Researcher: The site on this bacterial DUF4279 domain-containing protein is largely helical, with greasy side chains lying among charged and polar ones. How does a 69-residue minibinder cover the grease without stranding polar groups away from water?

The target sequence is: MNAPVSAAELKEKLKKEKTIEVCGLAFRIRRVPLLFLGDETADFWSIARQGKDALAKRINELIANPKLPQFRRVLLYGVISPKICVGDEDKDAVPVDAILSEYSLAVGLYVEIINFTLDSITKET

The starting binder is: QSRLRRILEKLAEKAIKKAEKSLGGKVPNSDPTVVIFILDDLPPPTVFVFVIFEDDDGEIFVRLYAFPL

Computed backbone of the complex, before any changes:
């Protein structure tokens, strides 16, 4: 019989999104599946147990040469609010290419989404 | 090529310093490992640096930083 989870621990496990600020603007973001960065079968948790050099090798294999479509996918999936879309026909959404035209905004969002995704990778040992 | 390598080395050092500040007093058990890649499709091209630490408890920390070229 497992010990009951603490309220703080459960609250952390239920955290599905984060509010961040980029370029003075607030965004709601969520974690992205690591398969968006490459291989569908990526297992960063198992590899992290083998040490940082093994993890670095795996990261390099999966994302060593990112391309703009991968970058777009992270933004489209990772930003919850405002809604991001492909194209400009949805008046309640922001076209992803409009974000990409604003360098600091695009890169800032990407970095925050990836760091939010990866911030739980180091919880074993 | 040689100029690019020097730029990447300086950016890696900058990223390591930023990551060390984010550790909140944890002490790495070894030199950090970095993974560097470049996204050429942005204006400007952007260097991304993963910094990977292992502390003396064996816990792994990963942070991503970005720098324009």
């Amino acid at each position: 019989m497992n010990a009951p989870v603490s309220a703080a621990e459960l609250k952390e496990k239920l955290k599905k999104e984060k509010t961040i600020e980029v370029c003075g603007l607030a965004f709601r973001i969520r974690r992205v599946p690591l398969l968006f960065l490459g291989d569908e079968t990526a297992d960063f948790w198992s590899i992290a147990r083998q040490g940082k050099d093994a993890l670095a090798k795996r990261i390099n294999e999966l994302i060593a040469n990112p391309k703009l479509p991968q970058f777009r996918r992270v933004l489209l999936y990772g930003v919850i609010s405002p809604k991001i879309c492909v194209g400009d026909e949805d008046k309640d959404a922001v076209p992803v290419d409009a974000i990409l035209s604003e360098y600091s905004l695009a890169v800032g969002l990407y970095v925050e989404i990836i760091n939010f995704t990866l911030d739980s990778i180091t919880k074993e040992t | 090529q040689s100029r690019l390598r020097r730029i990447l080395e300086k950016l890696a050092e900058k990223a390591i310093k930023k990551a060390e500040k984010s550790l909140g007093g944890k002490v790495p058990n070894s030199d950090p490992t970095v993974v560097i890649f470049i996204l050429d499709d942005l204006p400007p091209p952007t260097v991304f640096v993963f910094v990977i630490f292992e502390d003396d408890d064996g816990e792994i920390f990963v942070r991503l930083y970005a720098f324009p070229l």

Modeller: All structures and binding outcomes here are computed, and none is measured. The binder starts with three strands laid against the target's helices. Its V35, F48, F50 and L64 meet hydrophobic patches, while S30, D31 and T33 hydrogen-bond to target K52. Each step mutates the baseline, meaning the best design so far.

Researcher: Does F48->M, in the binder's second strand, improve complementarity with the target?

Modeller: No, predicted binding worsens, so the baseline stays. F48 rests against target F71 and Y110, whereas methionine keeps only Y110. A flat ring probably bridges these aromatics better than a thin, flexible chain. Elsewhere, binder K26 gains a salt bridge to target E9, and binder S30 loses its hydrogen bond to target K52.

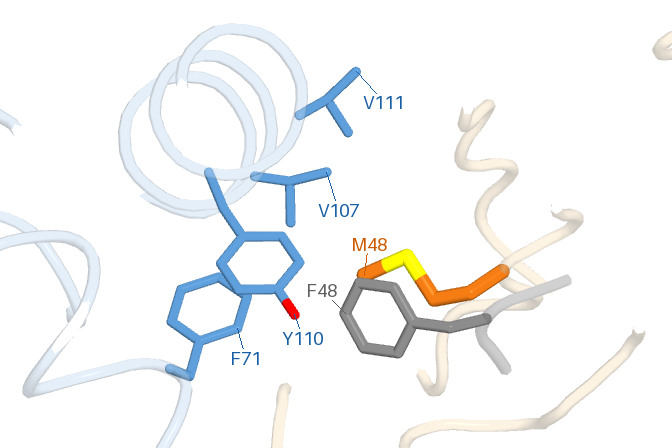
F48->M beside target F71, V107, Y110 and V111, with the old side chain gray, the new one orange and target residues blue. Only one of the repeated predictions is pictured each time, with dashes for its possible hydrogen bonds; the description keeps to bonds found in a majority of the models.

Researcher: Are T33->N, F50->W and G58->Y, one in each strand, together predicted to improve on the baseline?

Modeller: No, they are a large step backward and are dropped. In the baseline, T33 hydrogen-bonds to target K52 and D53, F50 nestles among target I59, I63, I114 and L118, and G58 makes no lasting contact. The variant has no reliable placement, so its contacts cannot be read. Tryptophan may be too large for that hollow, but any of the mutations could be responsible.

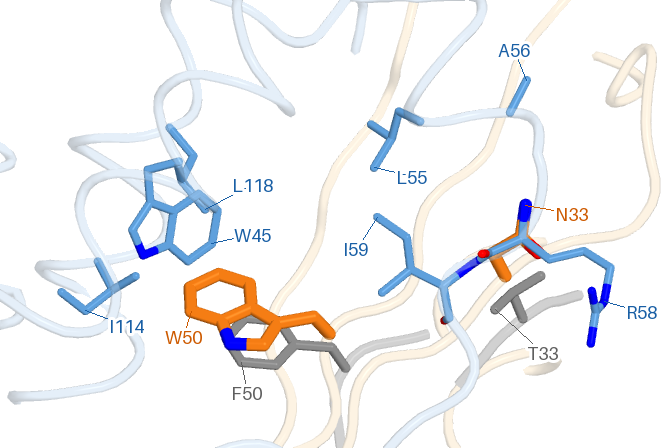
F50->W and T33->N, with target residues including L55, A56, I59, I114 and L118.

Researcher: Should I expect T33->F, D41->R and E54->W to leave binding intact, or change it?

Modeller: Expect a change, much for the worse, so the baseline stands. T33 and the second strand's E54 both lie against target K52, and D41, in a loop, hydrogen-bonds to the backbone of target L68. The variant's position is too uncertain to assign new contacts. Bulky rings might crowd the lysine, and arginine cannot accept a hydrogen bond as aspartate does, but neither explanation is isolated.

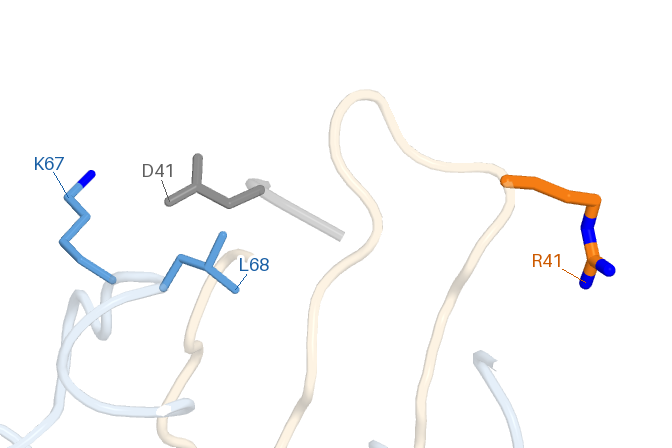
D41->R near target K67 and L68, with the variant laid onto the earlier design's pose.

Researcher: Is the combination of K14->E, D31->E and F37->I an improvement or a regression?

Modeller: Neither; it is predicted to perform on par and is not kept. Position 14, in the binder's helix, has no consistent target contact with either charge. Loop residue 31 still bonds to target K52 through the backbone, and isoleucine at 37, in the first strand, touches target I63 and P66 just as phenylalanine does. These like-for-like contacts may explain the tie, despite losses elsewhere, including binder F50's contact with target I114.

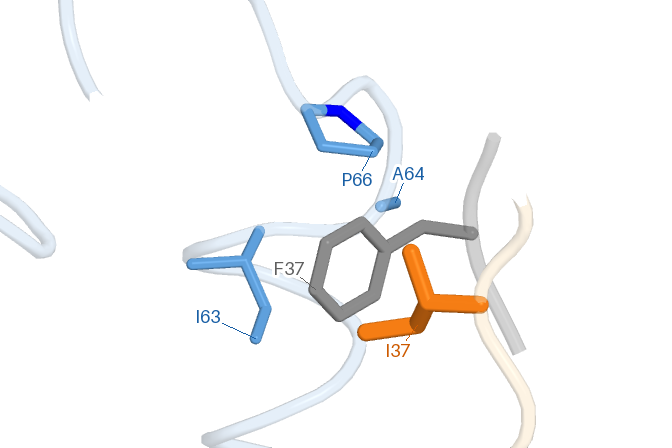
F37->I beside target I63, A64 and P66.

Researcher: Is L39->F, in the first strand, likely to hurt the interaction?

Modeller: No, it is predicted to help, and it becomes the baseline. Leucine touches target K67 and F71; phenylalanine keeps those and also reaches P66 and L68. The broader ring probably covers more of this largely nonpolar corner. Nearby, binder L42 shifts its contacts from target Y103 to L68 and L100.

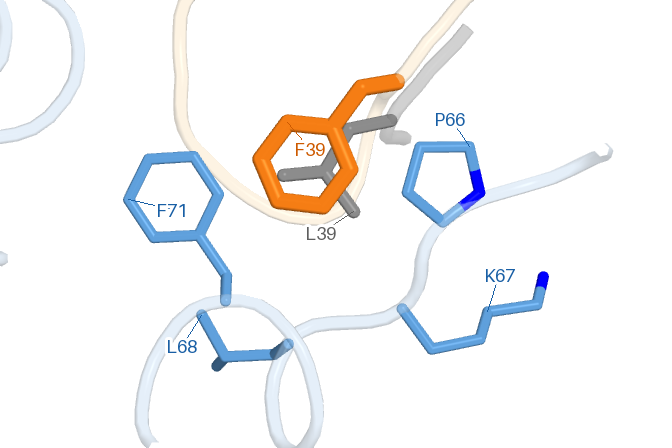
L39->F among target P66, K67, L68 and F71.

Researcher: Is the variant with P44->I, L64->E and A66->L a stronger binder than the baseline?

Modeller: No, it is predicted to be far weaker and is discarded. Loop residue P44 leans on target Y103. In the third strand, L64 sits against target Y110, V111 and I114, while A66 only grazes V107 and V111. No dependable arrangement emerges for the variant. Burying glutamate's charge in a greasy patch is a plausible cause, though losing proline's rigidity or adding bulk at 66 could also matter.

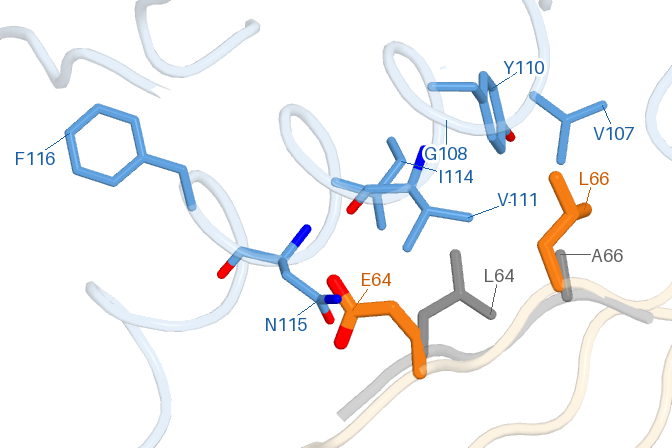
L64->E and A66->L near target V107, Y110, V111 and I114, with the variant laid onto the earlier design's pose.

Researcher: Does D56->E, in a binder loop, improve the fit?

Modeller: No, predicted binding is essentially unchanged, so D56 stays. Neither acid holds a contact with the target, and the charge is the same. Binder V62 and R63 lose touch with target T122 and N115, respectively, at no evident cost.

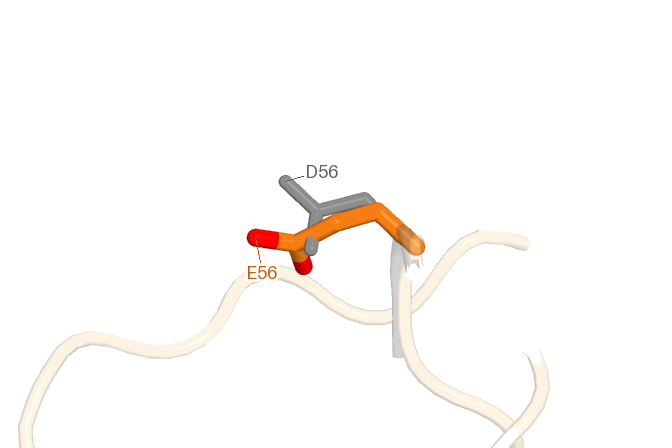
D56->E, with no target residue close enough to be drawn.

Researcher: Is S30->A, in the loop before the first strand, predicted to be an improvement?

Modeller: No, it is roughly equal and is not adopted. In this baseline, serine only brushes target K52, so its hydroxyl presumably contributes little; alanine makes no regular contact. Binder D31 loses its backbone hydrogen bond to K52, while binder I60 gains one to target K123, which may compensate.

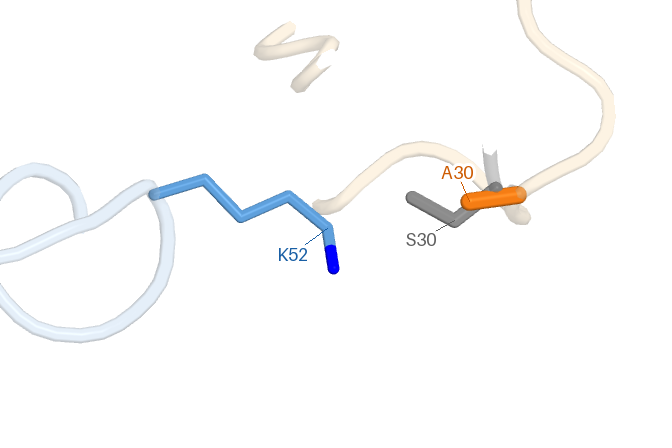
S30->A near target K52.

Researcher: Should I expect G25->E, T33->A and V62->I to preserve binding, or change it?

Modeller: Expect a change for the better, and all three are carried forward. Loop position 25 stays off the interface. A33 still touches target K52 but gives up threonine's hydrogen bonds to K52 and D53. In the third strand, V62 touches target T122, whereas I62 reaches L118 and I121 and makes a backbone hydrogen bond to T122. Binder I60 also pairs backbones with target K123. Better hydrophobic filling could explain the gain, but no mutation can take the credit alone.

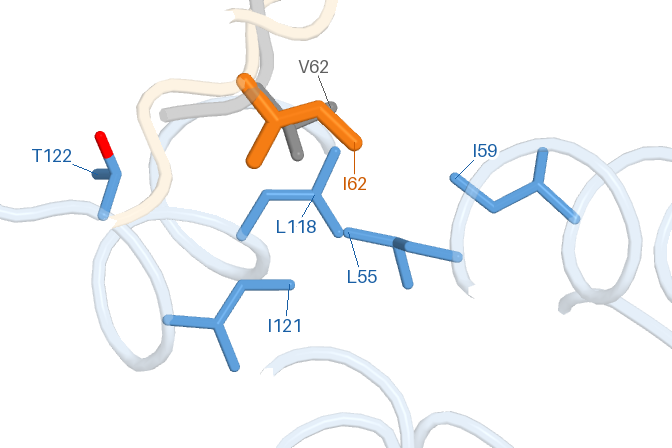
V62->I among target L55, I59, L118, I121 and T122.

Researcher: Do the loop mutations S30->D, P32->Q and D41->L make an improvement or a regression?

Modeller: A predicted regression, so none is kept. D30 gains a backbone hydrogen bond to target K52 as binder D31 loses its own, and position 32 only skims that lysine before and after. L41 touches target K67 and L68 but forfeits aspartate's hydrogen bond to the L68 backbone. Greasy contact may be a poor substitute for that bond, although removing proline could also loosen the other loop.

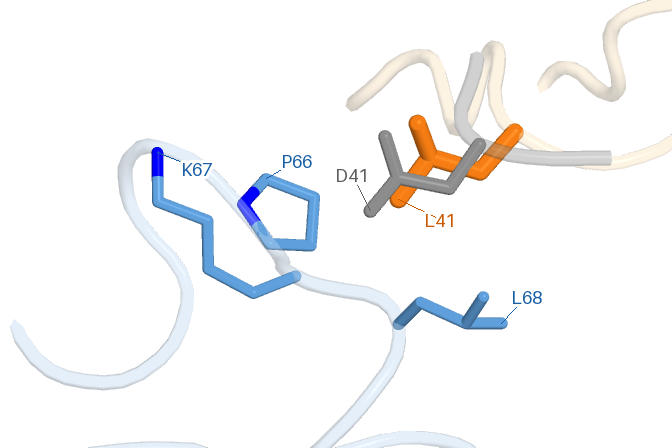
D41->L beside target P66, K67 and L68.

Researcher: Is F37->I on its own likely to hurt the interaction?

Modeller: No, the predicted interaction stays about the same, and the baseline is retained. Isoleucine again meets target I63 and P66, although binder L42 loses target L100. The aromatic ring seems to offer nothing here that a branched aliphatic chain cannot.

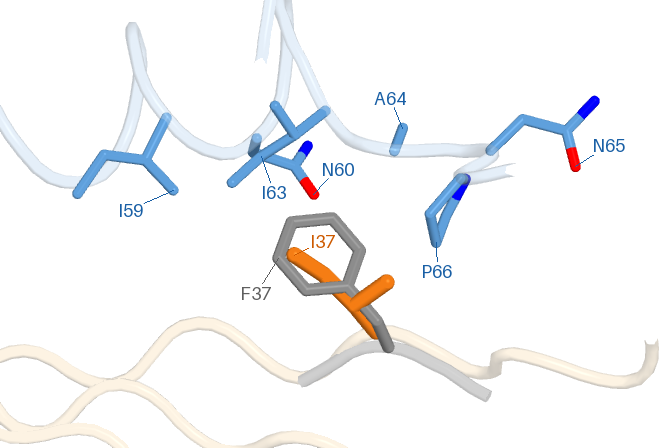
F37->I with target I59, N60, I63, A64, N65 and P66.

Researcher: Does D31->E alone give a stronger binder?

Modeller: No, it is predicted to be equivalent, so D31 remains. The hydrogen bond to target K52 involves the backbone and survives the longer side chain. Binder S30 regains its bond to K52, while binder I60 loses its bond to target K123.

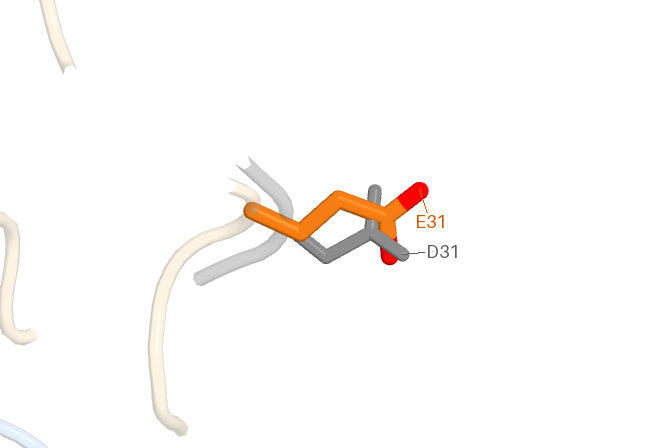
D31->E, with no target residue near enough to be shown.

Researcher: Does L11->H, in the binder's helix, improve complementarity?

Modeller: No, modelled binding is about the same, and L11 stays. Neither side chain engages the target, which probably explains the tie. Binder T46 picks up contact with target Y103 without apparent benefit.

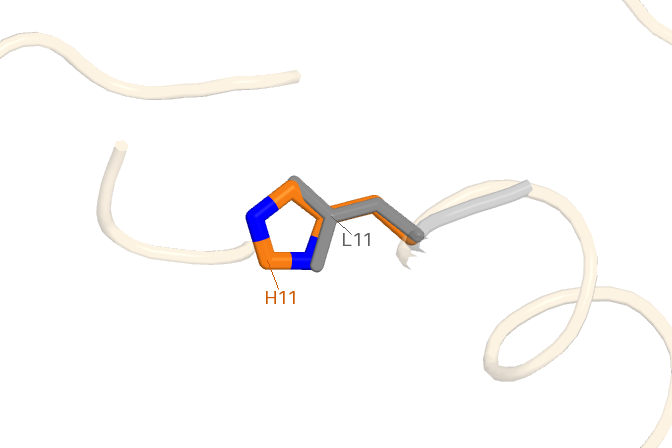
L11->H, with no target residue within drawing range.

Researcher: Is F37->G predicted to improve on the baseline?

Modeller: Yes, it is a predicted improvement and becomes the new baseline. Phenylalanine's contacts with target I63 and P66 vanish, and glycine only grazes A64 and N65. However, binder I38 now makes a backbone hydrogen bond to target N65, and binder F50 reaches target A64. Binder F39 loses target K67, and binder I60 its bond to K123. Removing the side chain may let the strand settle closer to the target's loop. That would also fit the tie with isoleucine, which is still bulky.

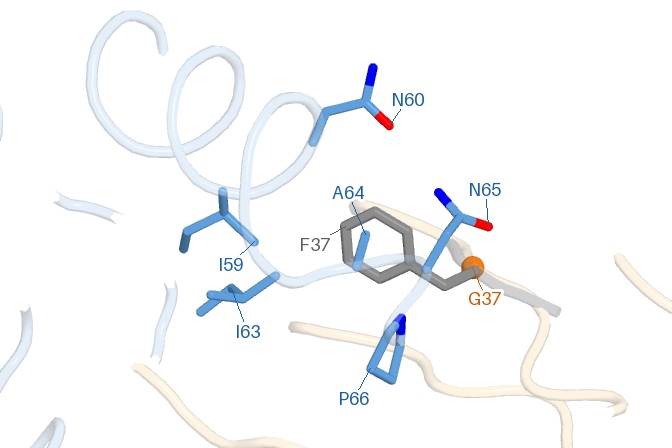
F37->G with target I59, N60, I63, A64, N65 and P66.

Researcher: Should I expect R63->Y, in the third strand, to leave binding intact?

Modeller: Yes, predicted binding holds about level, and R63 is kept. Arginine lies against target N115, which tyrosine scarcely reaches, so that contact seems to matter little. Contact with target L55 passes from binder I52 to I62.

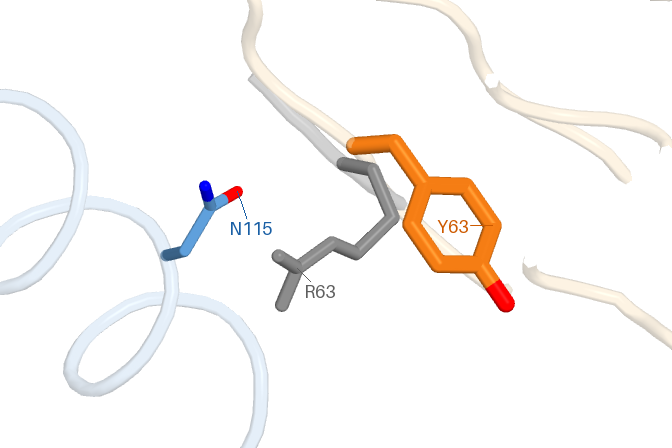
R63->Y beside target N115.

Researcher: Are D31->E, D55->H and I62->Y together an improvement or a regression?

Modeller: A predicted regression, so the baseline stands. E31 keeps the backbone bond to target K52. D55, in the second strand, has only a glancing contact with target N2, which histidine loses. I62 now spans target I59 and L118, but tyrosine keeps only L118. Since D31->E alone is neutral on an earlier baseline, a poorly fitting tyrosine is a reasonable suspect, though D55->H is not ruled out.

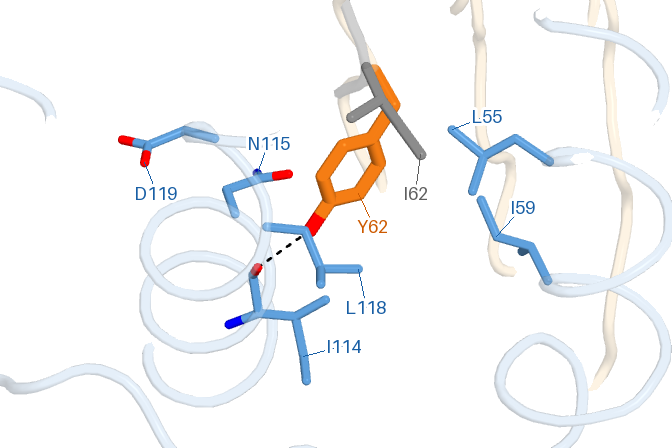
I62->Y with target L55, I59, I114, N115, L118 and D119.

Researcher: Which design comes out best overall?

Modeller: The one carrying L39->F, G25->E, T33->A, V62->I and F37->G. It is predicted to bind far better than the start, with a confidently modelled interface.

Its sequence is: QSRLRRILEKLAEKAIKKAEKSLGEKVPNSDPAVVIGIFDDLPPPTVFVFVIFEDDDGEIFIRLYAFPL

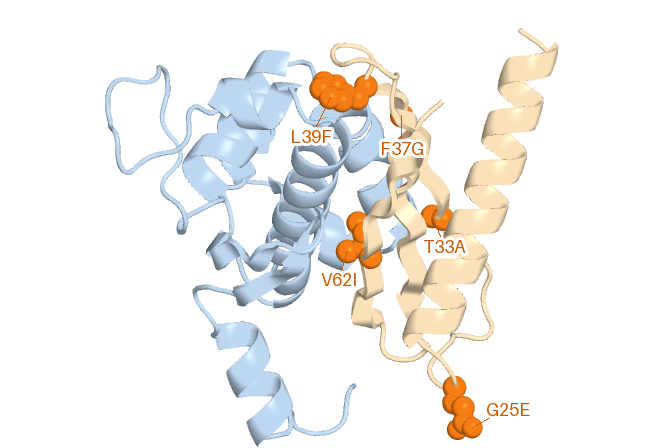
The whole final complex, with the target pale blue, the binder pale orange and side chains that differ from the start as orange spheres.

Researcher: What does this target want from a binder?

Modeller: The predictions favor a hydrophobic sheet face with hydrogen bonds around it. The clearest preferences are phenylalanine at binder 39, against target P66, L68 and F71; phenylalanine over methionine at 48, against target Y110; and glycine at 37, beside the backbone bond from binder I38 to target N65.

They also favor keeping binder F50 and I62 against target I59 and L118, L64 against target Y110, V111 and I114, D41 bonded to the target's L68 backbone, and a small residue at 33 by target K52. That evidence comes from combined mutations and is less certain. With the same caveat, they argue against charge at 64, larger rings at 50, aromatics at 33 or 62, and losing the acid at 41. The substitutions tried alone at binder 11, 30, 31, 56 and 63 make little predicted difference.